# Side-chain changes in a minibinder against an AtuA-like protein

The target was a bacterial AtuA-like ferredoxin-fold domain-containing protein.

Target sequence: MSPSHTSDVTMSVPLHRLAHGRTGDKGNRSNISVIAWHPALWDLLVEQVTEARVAEQFALRHPSAVKRHLLPQLQAMNFVLDEVLDGGVNDALNLDSHGKALSFLLLDMQVEVPPHLQTHLVGPER

Starting binder sequence: PTEKEKRAALKKELTEWQYMFDIFFGTDMDLKATIKRLEKEGGDPEYVEFLKEWHRRVQKSLEILKKLIKEVKEKLQ

Predicted complex (target, then binder):
């Protein structure tokens, strides 16, 4: 009996290996979309990319609220971050109003990926 | 829910779909340009095929979003 599970271990990987991310701003509110690279990853993303986890990832930006909106027919979710500080802490660290830095921060969040889903991961570990 | 609350929910839904449309539209344009560049430069065929498959998913998503936006706009008339 030869097990084929030399990688039968859950991997911790950055979110960008499971999903595409993009941002847009609207007033003092930031929107970050997370779109699964493959439909099979959707349930895992719903389980792990939660409001609580995103709030932790953005703690230094001090959002007053993080809301998640699920769009299952697109295998996508959208996070709305209310009242991200408008630069009261350090405007030089807020890279632009286009929110590219915000999506990169979210995409660096670690996701635990079980073996059967690892075949769907995209790109190098970065 | 009151009629005022229903209308407010529809407006929020429309804003969400329009935001998602803008996201997928930008992704579509980025994918087209990247695929074209990689085909010209002899990029890795497996990676190019992945981008083409994902591009097809993005295009399907744009069609879904056009429909959803139209439906919400009709309910708001």
């Amino acid at each position: 009996m030869s097990p084929s599970h030399t990688s039968d271990v859950t991997m911790s990987v950055p979110l960008h290996r499971l999903a595409h991310g993009r941002t847009g701003d609207k007033g003092n509110r930031s929107n970050i979309s997370v779109i699964a690279w493959h439909p099979a990853l959707w349930d895992l993303l719903v389980e792990q990319v939660t409001e609580a986890r995103v709030a932790e990832q953005f703690a230094l930006r001090h959002p007053s609220a993080v809301k998640r909106h699920l769009l299952p027919q697109l295998q996508a979710m959208n996070f709305v971050l209310d009242e991200v500080l408008d630069g009261g802490v350090n405007d030089a660290l807020n890279l632009d109003s286009h929110g590219k830095a915000l999506s990169f921060l979210l995409l660096d969040m670690q996701v635990e990926v079980p073996p059967h889903l690892q075949t769907h991961l995209v790109g190098p570990e970065r | 829910p009151t009629e005022k609350e229903k209308r407010a929910a529809l407006k929020k839904e429309l804003t969400e779909w329009q935001y998602m449309f803008d996201i997928f539209f930008g992704t579509d344009m980025d994918l087209k340009a990247t695929i074209k560049r990689l085909e010209k430069e002899g990029g890795d065929p497996e990676y190019v095929e992945f981008l083409k498959e994902w591009h097809r998913r993005v295009q399907k998503s744009l069609e879904i979003l056009k429909k959803l936006i139209k439906e919400v706009k009709e309910k708001l008339q």

Every structure and binding outcome here was predicted by computation, not measured.

## 1. Tryptophan 54 to leucine

Changing the binder's tryptophan 54 to leucine made predicted binding much weaker. From helix 2, Trp54 had rested against the target's His20 and Trp37, whereas the variant could not be placed reliably. Leucine probably lacked the broad, flat face those rings favor.

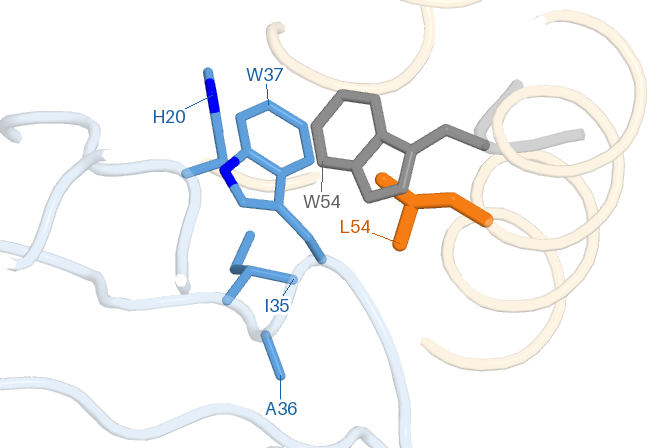
Tryptophan 54 (gray) to leucine (orange), with target residues His20, Ile35, Ala36 and Trp37 in blue. Only one of the repeated predictions is pictured each time, with dashes for its possible hydrogen bonds; the discussion ignores those that don't recur across predictions.

## 2. Tryptophan 17 to serine

Turning tryptophan 17 to serine was predicted to destabilize the complex severely. This helix 1 tryptophan had covered the target's Leu71. The variant gave no dependable model, but a small polar side chain would be expected to leave that leucine exposed.

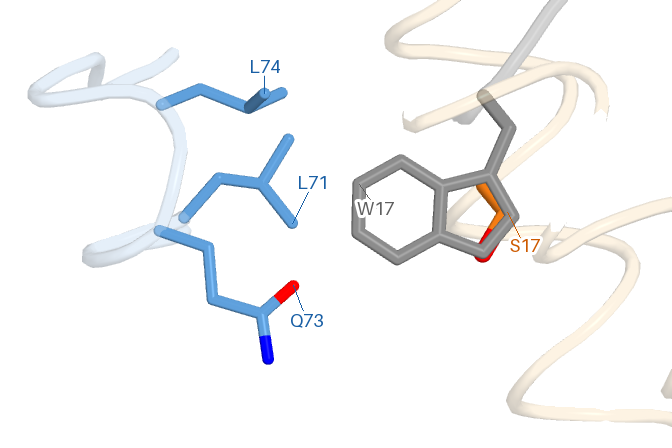
Tryptophan 17 to serine, beside target Leu71, Gln73 and Leu74.

## 3. Phenylalanine 24 to tyrosine

With phenylalanine 24 changed to tyrosine, predicted binding was far weaker. The parent's ring, on helix 1, lay against target Ile35 and Leu74. Burying a hydroxyl among these hydrophobic residues may have been costly, though the variant's placement was uncertain.

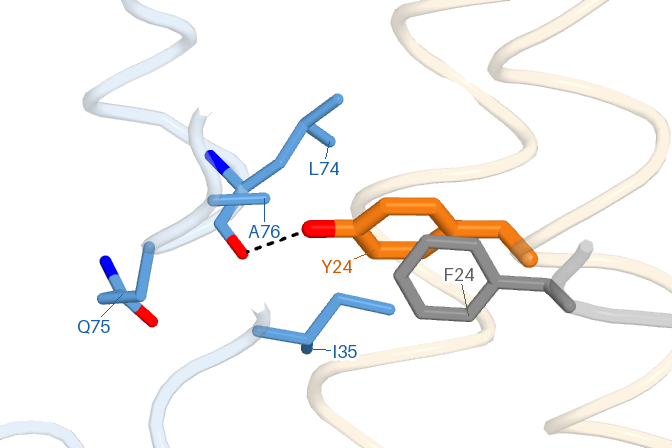
Phenylalanine 24 to tyrosine, with target Ile35, Leu74 and Ala76.

## 4. Phenylalanine 24 to tryptophan

Changing phenylalanine 24 to tryptophan also weakened predicted binding greatly. No trustworthy arrangement replaced the packing against target Ile35 and Leu74. Both replacements added bulk and a polar group, suggesting a snug, nonpolar site.

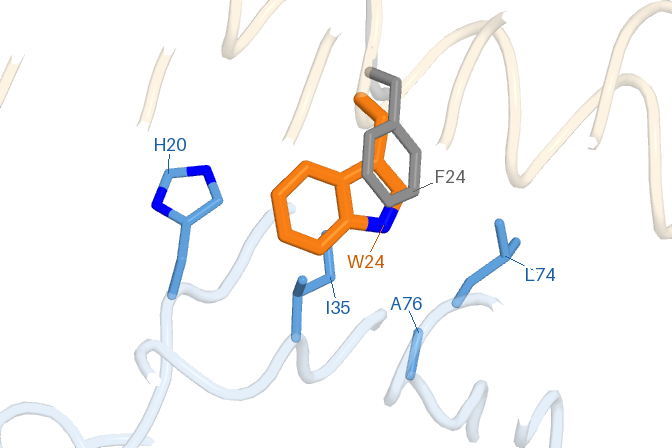
Phenylalanine 24 to tryptophan, overlaid on the parent's pose, with target His20, Ile35, Leu74 and Ala76.

## 5. Glutamate 16 to aspartate

Shortening glutamate 16 to aspartate gave weaker predicted binding. On helix 1, Glu16 had only grazed the target's His69, Leu71 and Asn78, and the variant's position was unresolved. Those faint contacts did not explain the loss.

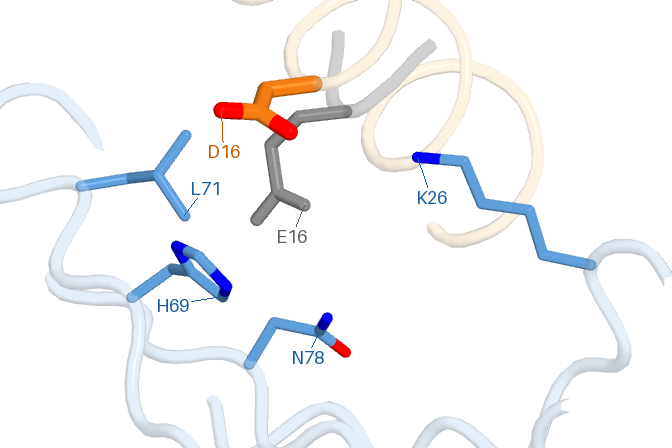
Glutamate 16 to aspartate, near target Lys26, His69, Leu71 and Asn78.

## 6. Tryptophan 54 to phenylalanine

Changing tryptophan 54 to phenylalanine made predicted binding much stronger, and this variant became the parent. Phe54 kept the contacts with target His20 and Trp37 and added Ile35. Elsewhere, binder Phe24 reached target Ala76, while binder Thr27 lost its hydrogen bond to target His20. The smaller ring may have let the helices settle closer while preserving the aromatic face that leucine lacked.

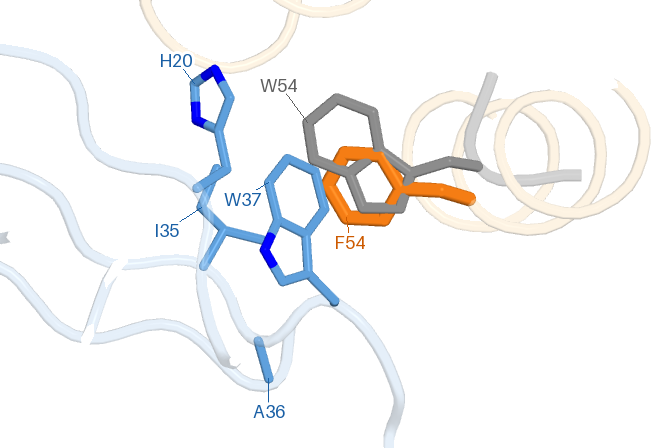
Tryptophan 54 to phenylalanine, with target His20, Ile35 and Trp37.

## 7. Phenylalanine 54 to tyrosine

Taking phenylalanine 54 to tyrosine was predicted to destabilize the complex. Both rings met target His20, Ile35 and Trp37, so no lost contact accounted for this. Perhaps the hydroxyl shed water without finding a hydrogen-bond partner.

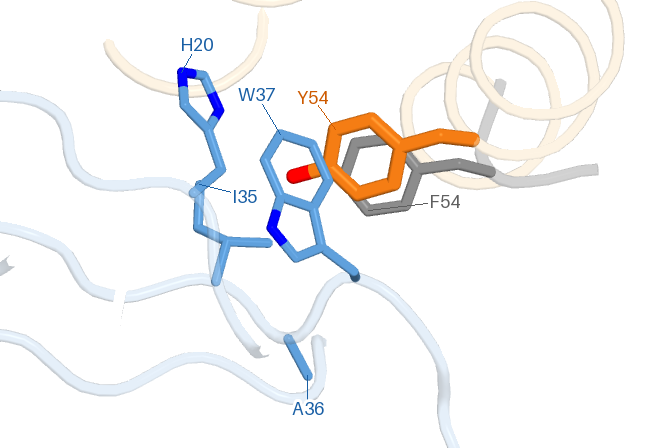
Phenylalanine 54 to tyrosine, beside target His20, Ile35 and Trp37.

## 8. Serine 61 to valine

Predicted binding became much weaker on changing serine 61 to valine. The helix 2 serine had just brushed target Leu74, and the variant found no convincing fit. Branched valine may have crowded the gap: a light contact need not mean spare room.

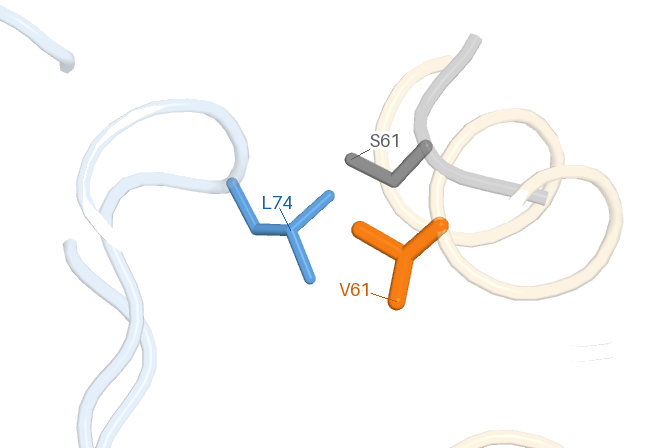
Serine 61 to valine, next to target Leu74.

## 9. Lysine 12 to glutamate

Switching lysine 12 to glutamate strengthened predicted binding, and the change was carried forward. Neither side chain at this helix 1 position held a persistent target contact in this comparison. The charge reversal may have suited the target's basic residues at longer range.

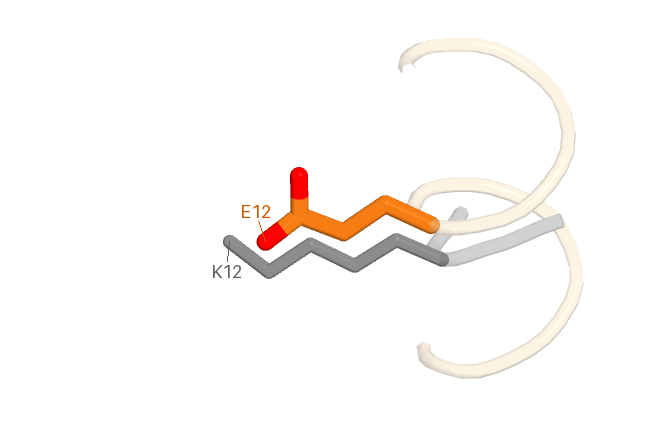
Lysine 12 to glutamate, with no target residue close enough to draw.

## 10. Isoleucine 64 to histidine

The change of isoleucine 64 to histidine weakened predicted binding. From helix 2, isoleucine had packed against target Leu74, whereas histidine merely skimmed Gln73 and Leu74. The more polar ring probably gave up useful hydrophobic contact.

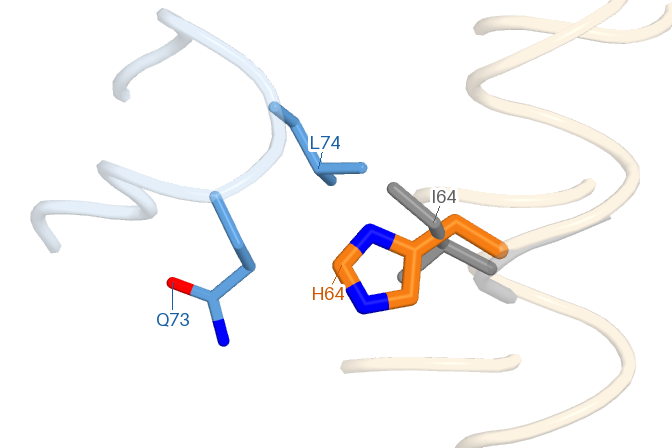
Isoleucine 64 to histidine, with target Gln73 and Leu74.

## 11. Glutamate 46 to glutamine

Changing glutamate 46 to glutamine left predicted binding about the same, so the parent stayed. The helix 2 glutamate had no consistent partner, and glutamine made only glancing contact with target Arg126. Charge here seemed to matter little.

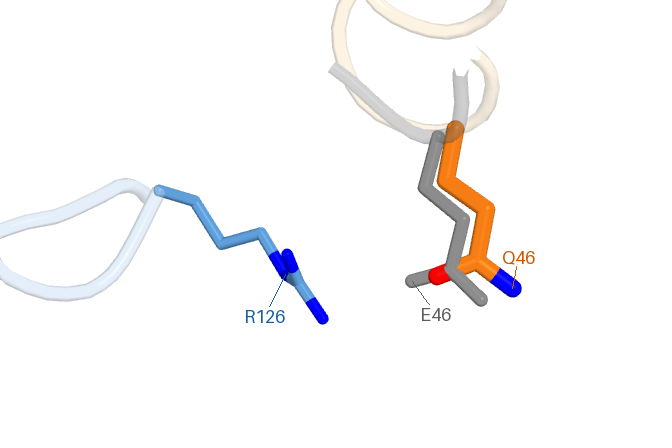
Glutamate 46 to glutamine, near target Arg126.

## 12. Glutamate 16 to valine

Converting glutamate 16 to valine was predicted to stabilize the complex, giving a new parent. Where glutamate had hovered by target Lys26 and His69, valine packed against His69 and Asn78. Binder Met20 gained target Ala76 and Met77, and binder Tyr19 traded target Gly24 for Val80. A compact nonpolar side chain apparently seated helix 1 better on the target's strands.

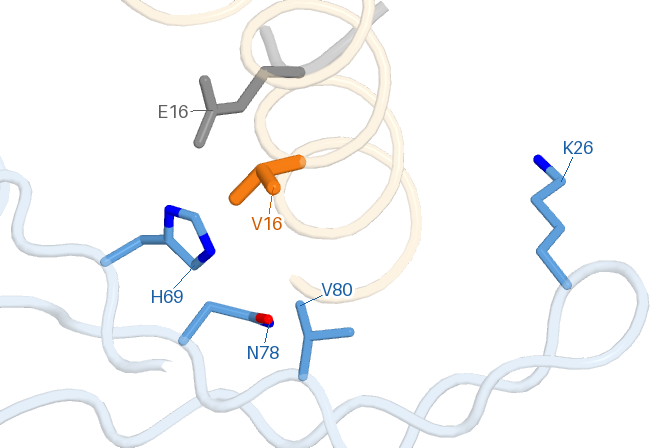
Glutamate 16 to valine, with target Lys26, His69, Asn78 and Val80.

## 13. Tyrosine 19 to alanine

Trimming tyrosine 19 to alanine hardly altered predicted binding and was not kept. The helix 1 tyrosine had touched target Lys26, Asn31 and Val80, of which alanine retained only Asn31, and binder Met20 lost target Ala76 and Met77. Gains elsewhere may have compensated: binder Ile23 reached target Thr23 and Asn31, and binder Thr27 again hydrogen-bonded to target His20.

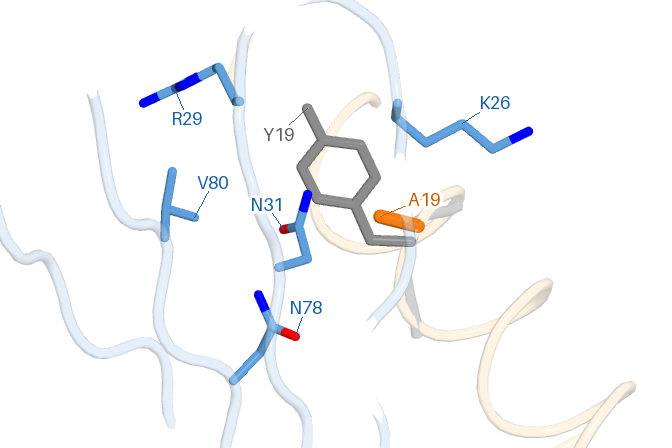
Tyrosine 19 to alanine, beside target Lys26, Asn31 and Val80.

## 14. Valine 16 to histidine

Predicted binding was weaker after changing valine 16 to histidine. The ring kept target His69 but exchanged Asn78 for Leu71. Binder Tyr19 lost target Val80, and binder Met20 lost target Ala76 and Met77, suggesting that the larger residue undid the seating valine allowed.

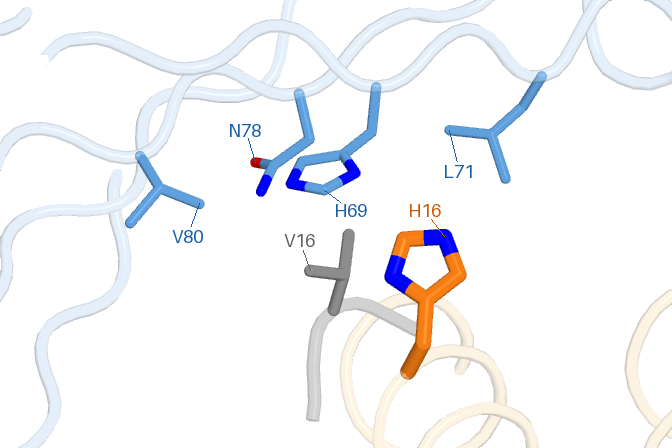
Valine 16 to histidine, with target His69, Leu71, Asn78 and Val80.

## 15. Aspartate 30 to glutamate

Lengthening aspartate 30 to glutamate left predicted binding essentially unchanged, and the parent was retained. Either acid formed a salt bridge from helix 1 to target Arg22, whose flexibility probably absorbed the extra length. Binder Thr27 gained packing and a hydrogen bond with target His20, without evident benefit.

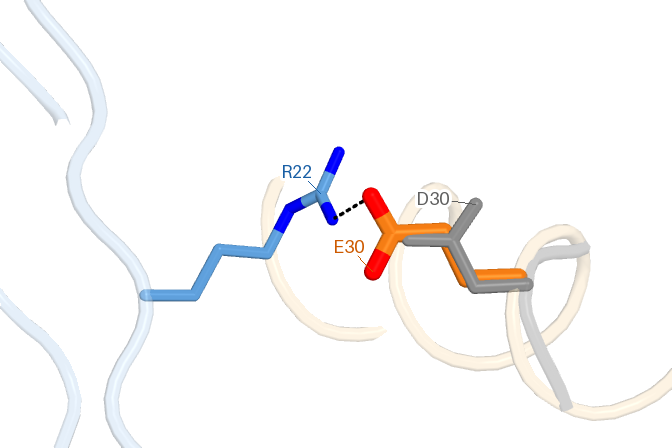
Aspartate 30 to glutamate, next to target Arg22.

## 16. Tyrosine 19 to isoleucine

With tyrosine 19 changed to isoleucine, predicted binding was similar, so tyrosine stayed. Isoleucine kept target Asn31 and met Gly24 instead of Lys26 and Val80. Binder Ile23 gained target Thr23, while binder Met20 lost target Ala76 and Met77. As with alanine, the shifts appeared to balance.

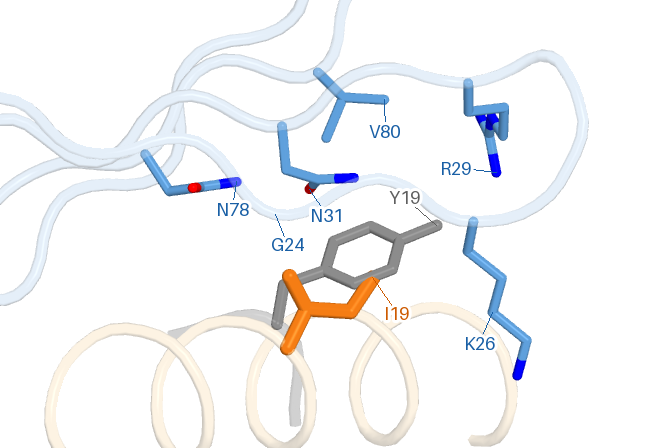
Tyrosine 19 to isoleucine, with target Gly24, Lys26, Asn31 and Val80.

## 17. Isoleucine 23 to tryptophan

Enlarging isoleucine 23 to tryptophan was predicted to destabilize the complex greatly. Both side chains lay against target Arg22 and Ser33 from helix 1, so the contacts alone offered no explanation. The bulky indole may have strained the fit.

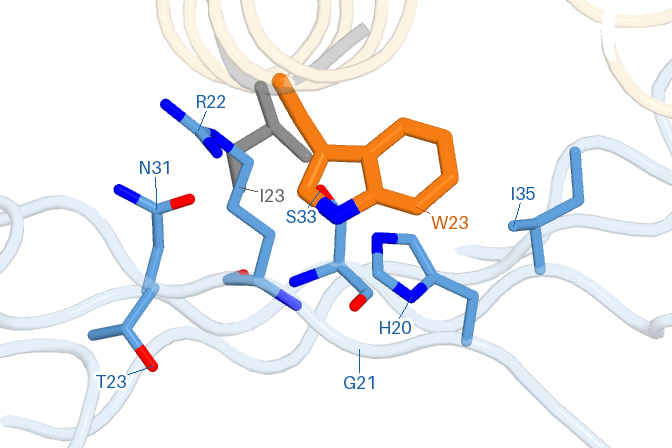
Isoleucine 23 to tryptophan, among target His20, Arg22, Asn31 and Ser33.

## The best design and what the target favors

The best design came from variant 12: PTEKEKRAALKEELTVWQYMFDIFFGTDMDLKATIKRLEKEGGDPEYVEFLKEFHRRVQKSLEILKKLIKEVKEKLQ

It combined tryptophan 54 to phenylalanine, lysine 12 to glutamate and glutamate 16 to valine, and its predicted binding was much stronger than the starting binder's. Its confidently modelled interface included salt bridges from binder Glu12 to target Arg29 and from binder Glu46 to target Arg126, although neither was steady when those positions were varied.

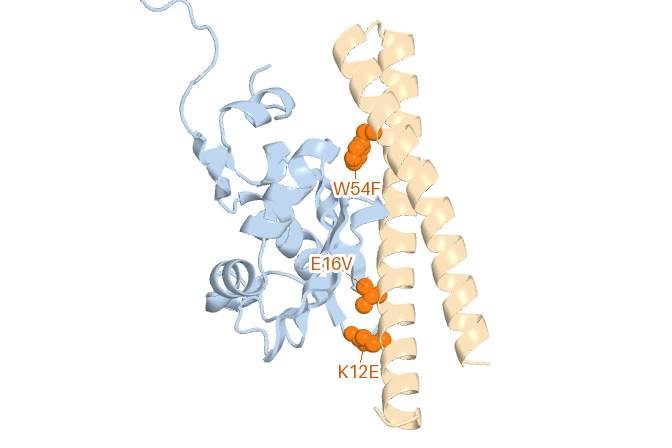
The final complex, with the target pale blue, the binder pale orange and the changed side chains as orange spheres.

The predictions favored a hydrophobic binder face spanning both helices: Phe54 against target His20, Ile35 and Trp37; Phe24 against target Ile35, Leu74 and Ala76; and large Trp17 over target Leu71. Around these aromatics they preferred aliphatic residues, with Val16 on target His69 and Asn78, Ile23 on target Arg22 and Ser33, and Ile64 on target Leu74.

Elsewhere on the binder, they favored glutamate over lysine at 12 and small serine over valine at 61. They accepted either acid at 30, glutamine at 46, and alanine or isoleucine at 19. They argued against adding hydroxyls or bulk to Phe24 and Phe54, removing the rings at 17 and 54, placing tryptophan at 23, and using histidine at 16 or 64 or aspartate at 16.